# Shaping an antibody interface against CzrA

This site on CzrA, a bacterial HTH-type transcriptional repressor, mixes nonpolar side chains with acidic residues and arginines. An antibody Fv has to cover that surface while compensating the charged groups it shields from water.

Target sequence: MTQGPERHAIPSDDALALVADRFRALADPLRLRLLRELMDGERSVQELVSRTGILQPSVSKHLAVLRAEGIVLRRPRGASVFYSIADPSVLELCEIVCRGLERRLSGHLEALSRPATRRSARR

Starting Fv, heavy chain (HC) and light chain (LC): VH: QVQLKESGPGLVQPSQTLSLTCTVSGFSLFWHSVNWVRQATGRGLEWMGGVDASGDTYYNSALKSRLTITRDTSKSQVFLKMHSLQSEDTATYYCARPSVLPGSPLPTMDAWGQGTTVTVSS VL: DIQMTQSPASLSASLGETVTIECRASEDIEDNLAWYQQKPGKSPQLLIYNADNLFTGVPSRFSGSGSGTQYSLKINSLQSEDVASYFCQHSDLETSTFGGGTKLELK

The predicted pose of the binder on its target:
């Protein structure tokens, strides 16, 4: 029996632990690479190994971490196992973080590229 | 706000190379594929190809011999180059973002640019 | 490569009517089919994905159905803003194919 999520409910402290667990699942470069490979649709474990170059035991371990947090779905199909994105909101979070990082890095590049006006202009 | 915008020359001569740019905003090429689709006047949509988040490219087999898609993730730009243009390449060219939506194992194009019209004429 | 055949090529209907557009795949595509609307002078917009899921913001008078090789788009209670061309599409991870399109006009 499932009810829709309470969009406006304020999380309890127990809910903060659940939120933190989801962030921990995303806090790994290899897991982010695997998520990126799933952005266009489901892939088998063997396809993920081939496309990332990550060894199969490591791919399987990282996918299990993502699955435990409901971020990906596992679908057995004959002799193969396929994974897909289960929760698109996680990808929206990754987009927000990446855009924020790009703005931060672009601001640093602009500051570094500005001429030293006091030095150059007074010559 | 997710946006895609195509730019490039409106008029190109036969046998020359077409160069188009798709500039994206509101999403990152680090996470998303971009596809190119064209539409000749009074005709249907033809998928040309795309580049995925990992930088791998895919092409319509009918166009593959003369088509190159590249990108610059830091500039949020995707590029299309197509050689040996002919009059039948006259079309409106779109870039579009495929996304996997809830309940779907395969992508659909949930965002489109406004298109840029290219005429191939002497 | 999978081929998509769309029918009819053009269609005229009156306001308030129900219209149906058909799309046939050359092989079973397992519901991996999308529908797009292209209003005159505009770029395509997603209507339906995965055969029968309405995309965000699409009016409920649009519905998709079908399975295997045969799919349909239905527009209930046609409105003037529905004048457009409609395209079906199948994609896998490496290729994409559009149907030939259906131009819908008001009588």
């Amino acid at each position: 029996m499932t009810q829709g999520p309470e969009r406006h409910a304020i999380p309890s402290d127990d809910a903060l632990a659940l939120v933190a667990d989801r962030f921990r699942a995303l806090a790994d470069p290899l897991r982010l690479r695997l998520l990126r490979e799933l952005m266009d649709g489901e892939r088998s474990v063997q396809e993920l190994v081939s496309r990332t170059g990550i060894l199969q035991p490591s791919v399987s371990k990282h996918l299990a971490v993502l699955r435990a947090e409901g971020i990906v779905l596992r679908r057995p199909r004959g002799a193969s196992v396929f994974y897909s994105i289960a929760d698109p909101s996680v990808l929206e979070l990754c987009e927000i973080v990446c855009r924020g990082l790009e703005r931060r890095l672009s601001g640093h590049l602009e500051a570094l590229s500005r001429p030293a006006t006091r030095r150059s202009a007074r010559r | 706000q997710v946006q895609l915008k195509e730019s490039g020359p409106g008029l190109v001569q036969p046998s020359q190379t077409l160069s188009l740019t798709c500039t994206v905003s509101g999403f990152s090429l680090f996470w998303h594929s971009v596809n190119w689709v064209r539409q000749a006047t009074g005709r249907g949509l033809e998928w040309m190809g795309g580049v995925d988040a990992s930088g791998d490219t895919y092409y319509n087999s009918a166009l593959k011999s003369r088509l190159t898609i590249t990108r610059d993730t830091s500039k949020s730009q995707v590029f299309l180059k197509m050689h040996s243009l002919q009059s039948e390449d006259t079309a409106t060219y779109y870039c579009a973002r495929p996304s996997v939506l809830p309940g779907s194992p395969l992508p659909t194009m949930d965002a489109w640019g406004q298109g840029t019209t290219v005429t191939v004429s002497s | 490569d999978i081929q998509m055949t769309q029918s009819p090529a053009s269609l005229s209907a009156s306001l308030g009517e129900t219209v149906t557009i058909e799309c046939r795949a050359s092989e079973d595509i397992e519901d991996n089919l999308a529908w797009y609307q292209q209003k005159p002078g505009k770029s395509p917009q997603l209507l339906i994905y995965n055969a029968d899921n309405l995309f965000t913001g699409v009016p409920s008078r649009f519905s998709g159905s079908g399975s295997g090789t045969q799919y349909s788009l239905k527009i209930n209670s046609l409105q003037s803003e529905d004048v457009a061309s409609y395209f079906c599409q199948h994609s896998d991870l490496e290729t994409s194919t559009f149907g030939g399109g259906t131009k819908l006009e008001l009588k």

All structures and binding changes here are computed predictions, not laboratory measurements. Numbering is sequential along each chain; antibody residues carry HC or LC, and unprefixed residues belong to CzrA. Each candidate is compared with the parent sequence, the best design so far.

At the start, HC Trp31 lies against Leu32, Arg36, Met39, Cys94, Glu95 and Cys98. HC Asp52 and HC Asp56 form salt bridges with Arg51, and LC Glu30 forms one with Arg77.

## HC S99V and HC T108V

With HC S99V and HC T108V, predicted binding is unchanged. Neither CDR-H3 position makes a lasting target contact before or after the edits. The parent sequence stays.

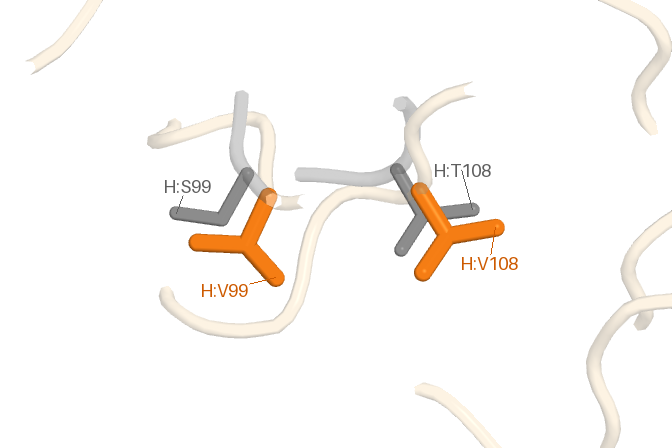
HC S99V and HC T108V, with old side chains gray and new ones orange; target residues, blue in other close-ups, are too distant to appear. Throughout, dashed lines are the polar contacts of just the one model drawn; the text counts only contacts that most of the models share.

## HC S28K, HC D52N, HC D56I and HC L106I

These four edits reduce predicted binding and are dropped. HC Lys28 replaces a hydrogen bond to Glu102 with a salt bridge, HC Asn52 hydrogen-bonds to Asp40, and HC Ile106 remains peripheral. Both salt bridges to Arg51 disappear, however, which may outweigh the gains.

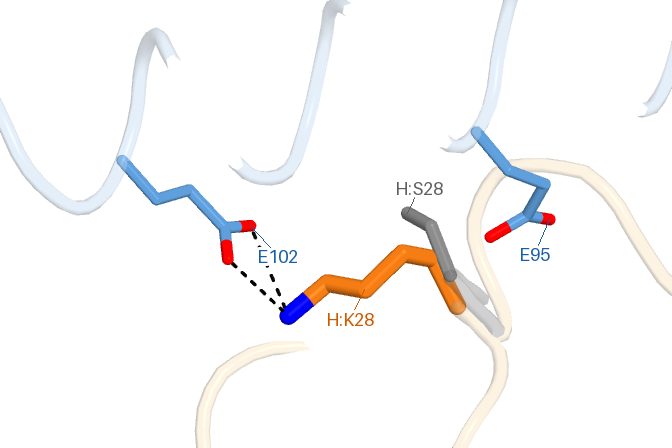
HC S28K beside Glu95 and Glu102.

## HC D52T

HC D52T leaves predicted binding unchanged and is not kept. The aspartate pairs with Arg51 but sits near the negative Asp40, whereas threonine simply rests against Asp40. Losing an attraction and relieving a repulsion may roughly cancel.

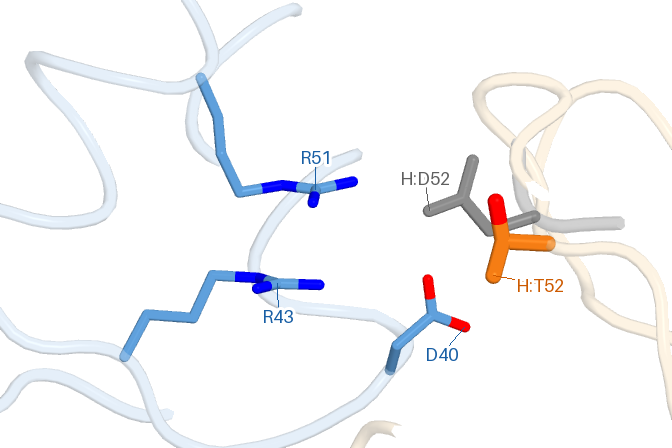
HC D52T with Asp40, Arg43 and Arg51.

## HC W31F and HC D56Y

Predicted binding is reduced, so the parent sequence stands. The smaller ring of HC Phe31 no longer packs against Leu32 or Glu95. HC Tyr56 lies against Arg51 and hydrogen-bonds to its backbone, but gives up the salt bridge. Either loss could be responsible.

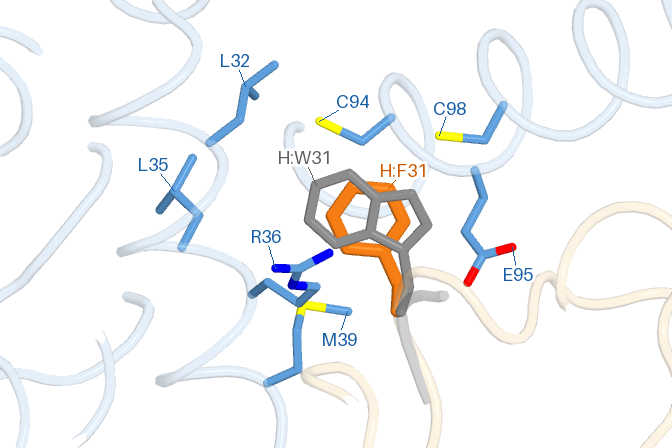
HC W31F among Leu32, Arg36, Met39, Cys94, Glu95 and Cys98.

## HC S28F and LC D92T

Combining HC S28F and LC D92T improves predicted binding, and this candidate becomes the parent sequence. In CDR-H1, HC Phe28 keeps the backbone hydrogen bond to Glu95 and trades serine's bond to Glu102 for packing against Cys98, Arg99 and Glu102. Elsewhere, HC Val100 settles against Met39, Ile85 and Leu91. Broader packing is a plausible cause, although LC Thr92, which like the aspartate has no stable target contact, could contribute indirectly.

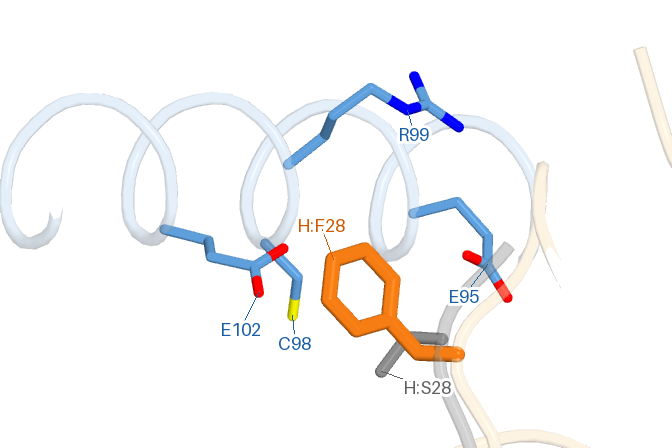
HC S28F with Glu95, Cys98, Arg99 and Glu102.

## HC W31N and HC V100W

HC W31N with HC V100W greatly reduces predicted binding, and both are discarded. No reliable arrangement of the complex emerges, so the new contacts are unknown. Asparagine probably cannot cover the surface that HC Trp31 buries, and tryptophan may crowd the space HC Val100 occupies.

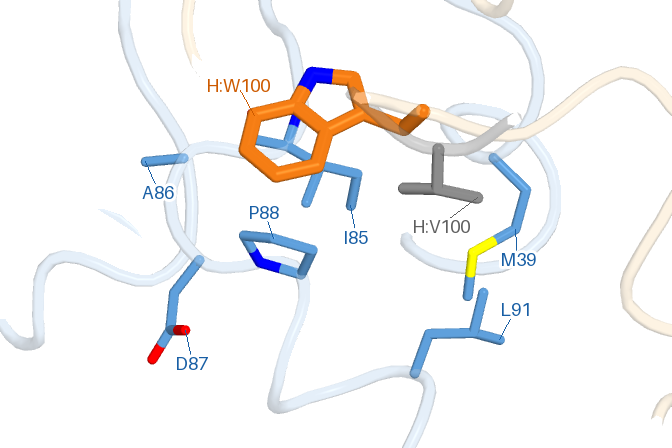
HC V100W overlaid on the parent's pose, near Met39, Ile85, Pro88 and Leu91.

## HC F28T and LC E30D

For HC F28T with LC E30D, predicted binding is about the same, and the parent sequence is retained. HC Thr28 still packs against Cys98 and Arg99 and adds a hydrogen bond to Glu95, suggesting that an aromatic ring is not essential. The shorter LC Asp30 loses the Arg77 salt bridge.

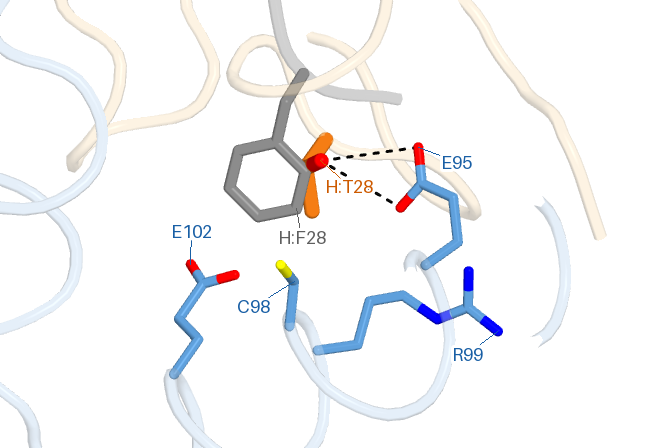
HC F28T near Glu95, Cys98, Arg99 and Glu102.

## HC G26W, HC S54W, HC P107R and LC E30D

Predicted binding is sharply reduced, and this candidate is set aside. HC Trp26 only grazes Arg99, while HC Trp54 swaps a hydrogen bond to Glu37 for packing against Arg36 and Glu37. HC Arg107 gains a salt bridge to Asp40, and LC Asp30 keeps the one to Arg77. HC Trp31 loses Leu32, hinting that added bulk disturbs the fit, but the contacts do not explain so large a drop.

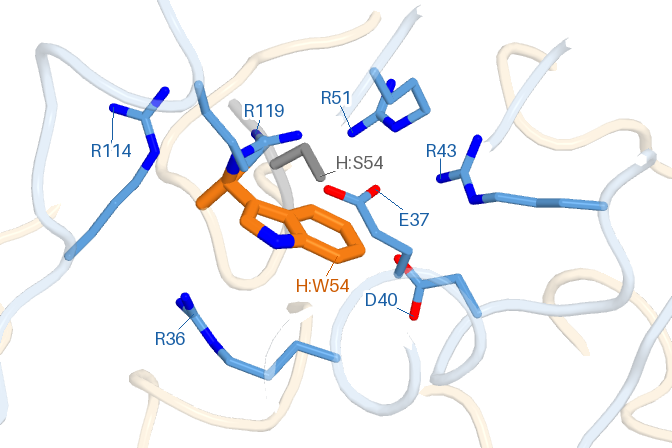
HC S54W with Arg36, Glu37 and neighboring target residues.

## HC V100A, HC G103L, HC P105F and LC E30W

This combination reduces predicted binding and is not carried forward. HC Ala100 keeps Met39 but loses Ile85 and Leu91. HC Leu103 touches Leu73 but lacks glycine's backbone hydrogen bond to Ile85, and LC Trp30 forfeits the Arg77 salt bridge. HC Phe105 adds a backbone hydrogen bond to Glu42 and packing against Arg75, apparently too little to compensate.

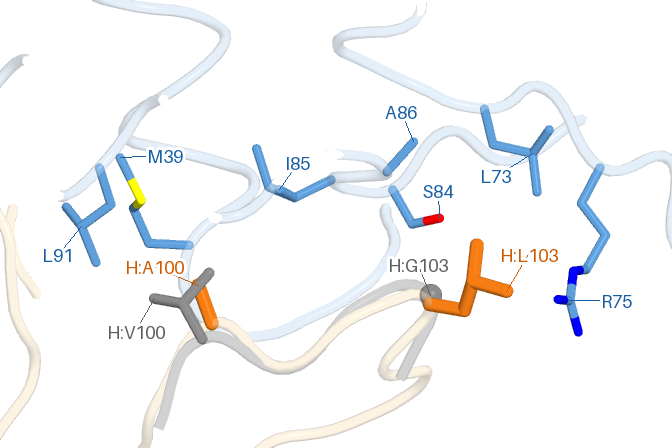
HC V100A and HC G103L with Met39, Leu73, Ile85 and Leu91.

## HC P102A

After HC P102A, predicted binding is unchanged, as is the parent sequence. Alanine contacts Pro88 as proline does, so the ring seems dispensable, even though HC Val100 loses Leu91.

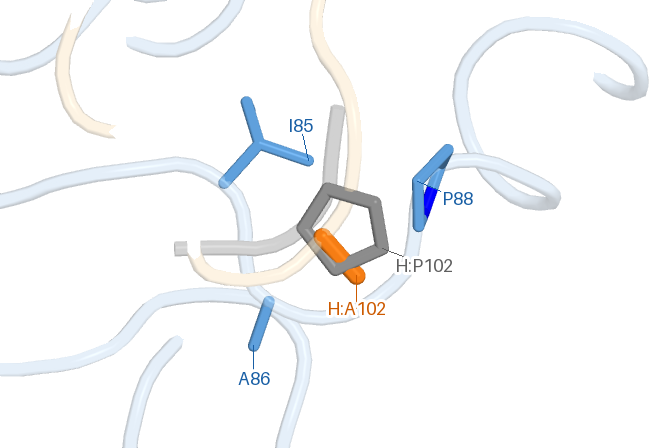
HC P102A beside Ile85, Ala86 and Pro88.

## HC F27R, HC F28I, HC S33Q and HC P98I

Together these edits greatly reduce predicted binding, and none is kept. In the parent sequence, HC Phe27 and HC Phe28 lie by Glu95, while HC Ser33 hydrogen-bonds to Asp40 and HC Pro98 brushes it. The candidate cannot be placed reliably on CzrA, so contacts offer no explanation; altered loop shapes are one possibility.

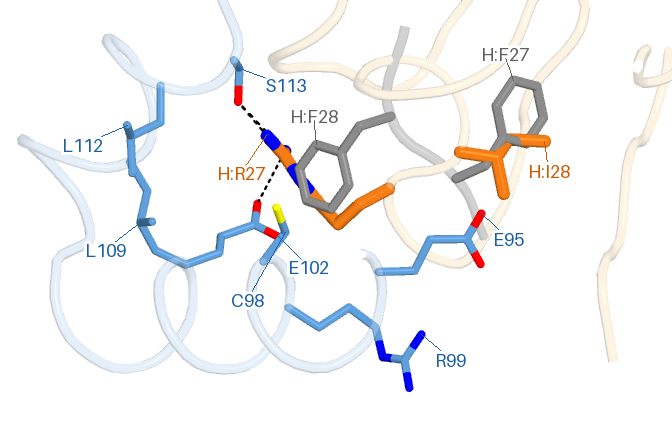
HC F27R and HC F28I with Glu95, Cys98, Arg99 and Glu102.

## HC P105R

Predicted binding is improved by HC P105R, which joins the parent sequence. Where the parent's proline only packs against Glu42, this CDR-H3 arginine adds a salt bridge and a backbone-to-backbone hydrogen bond, and also lies along Arg75. These gains appear to outweigh repulsion from Arg75 and Arg77.

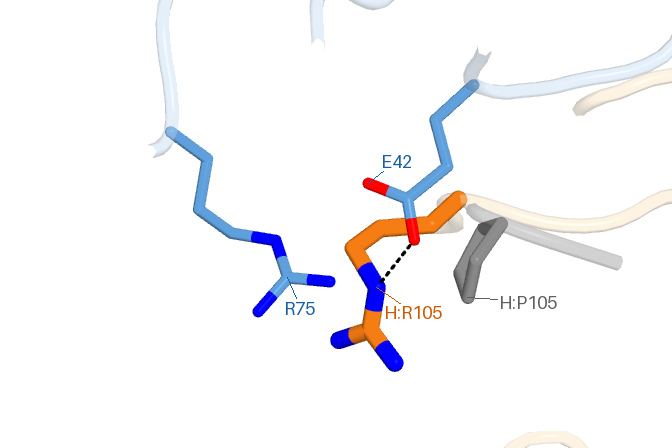
HC P105R with Glu42 and Arg75.

## HC H32R, HC P98R, HC P102A and HC L106Y

This candidate improves predicted binding and becomes the parent sequence. HC Arg98 forms a salt bridge with Asp40, which proline only skims. HC Arg32 exchanges a hydrogen bond to Glu95 for packing against Leu91, now also reached by HC Trp31. HC Ala102 keeps Pro88, and HC Tyr106 makes only glancing contacts. Compensating Asp40 plausibly helps, but no candidate isolates that change.

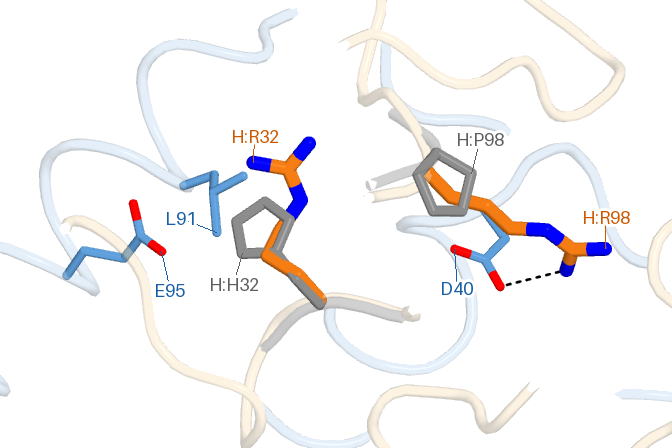
HC H32R and HC P98R with Asp40, Leu91 and Glu95.

## HC S33I, HC Y58L, HC L101P and HC S104W

With these edits, predicted binding is reduced, and the parent sequence remains. HC Trp104 covers much more surface than serine, including Glu42, Leu73 and Phe82, while HC Leu58 loses touch with the target. HC Ile33 and HC Pro101 press against Asp40, which loses its hydrogen bond from HC Ser33 and its salt bridge with HC Arg98. Burying that carboxylate without these partners may cost more than the packing returns.

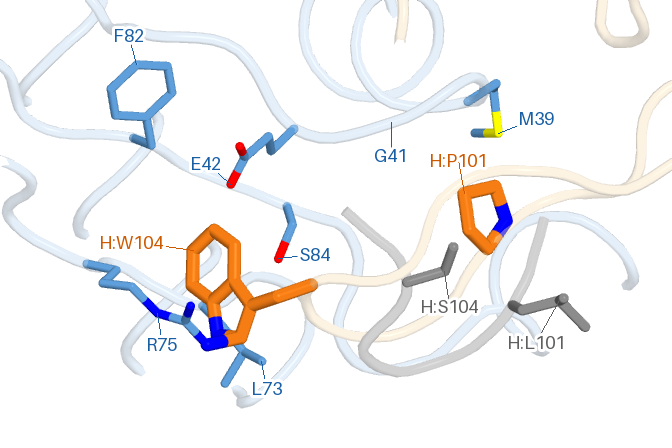
HC S104W and HC L101P with Met39, Glu42, Leu73, Arg75 and Phe82.

## What CzrA asks of a binder

The best design carries HC S28F, HC H32R, HC P98R, HC P102A, HC P105R, HC L106Y and LC D92T. Its predicted binding is greatly improved over the start, and its interface is modelled with confidence.

Final Fv: VH: QVQLKESGPGLVQPSQTLSLTCTVSGFFLFWRSVNWVRQATGRGLEWMGGVDASGDTYYNSALKSRLTITRDTSKSQVFLKMHSLQSEDTATYYCARRSVLAGSRYPTMDAWGQGTTVTVSS VL: DIQMTQSPASLSASLGETVTIECRASEDIEDNLAWYQQKPGKSPQLLIYNADNLFTGVPSRFSGSGSGTQYSLKINSLQSEDVASYFCQHSTLETSTFGGGTKLELK

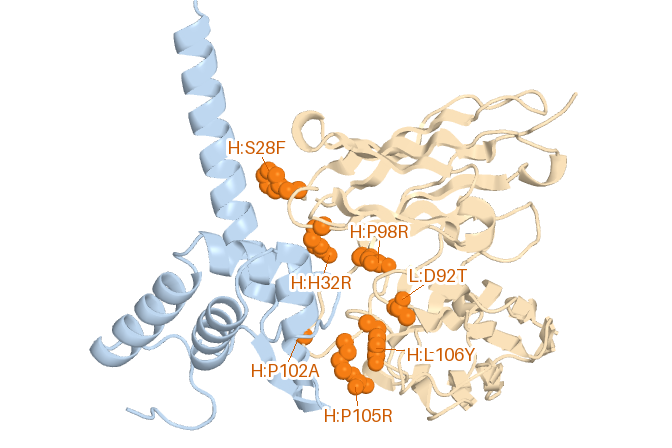
The final complex, with CzrA pale blue, the Fv pale orange and side chains that differ from the start as orange spheres.

The predictions favor a nonpolar core: tryptophan at HC 31 against Leu32, Met39 and Cys94, a compact valine at HC 100 beside Ile85 and Leu91, and phenylalanine or threonine at HC 28 against Cys98 and Arg99. Around it they favor polar partners: HC Ser33 and HC Arg98 for Asp40, HC Arg105 beside Glu42 (though their salt bridge is absent from the final model), and acidic side chains at HC 56 for Arg51 and LC 30 for Arg77.

With the caution that most edits come in groups, the predictions argue against shrinking HC Trp31, putting tryptophan at HC 54 or HC 100, leaving Arg51 without an acidic partner, and enclosing Asp40 in nonpolar side chains.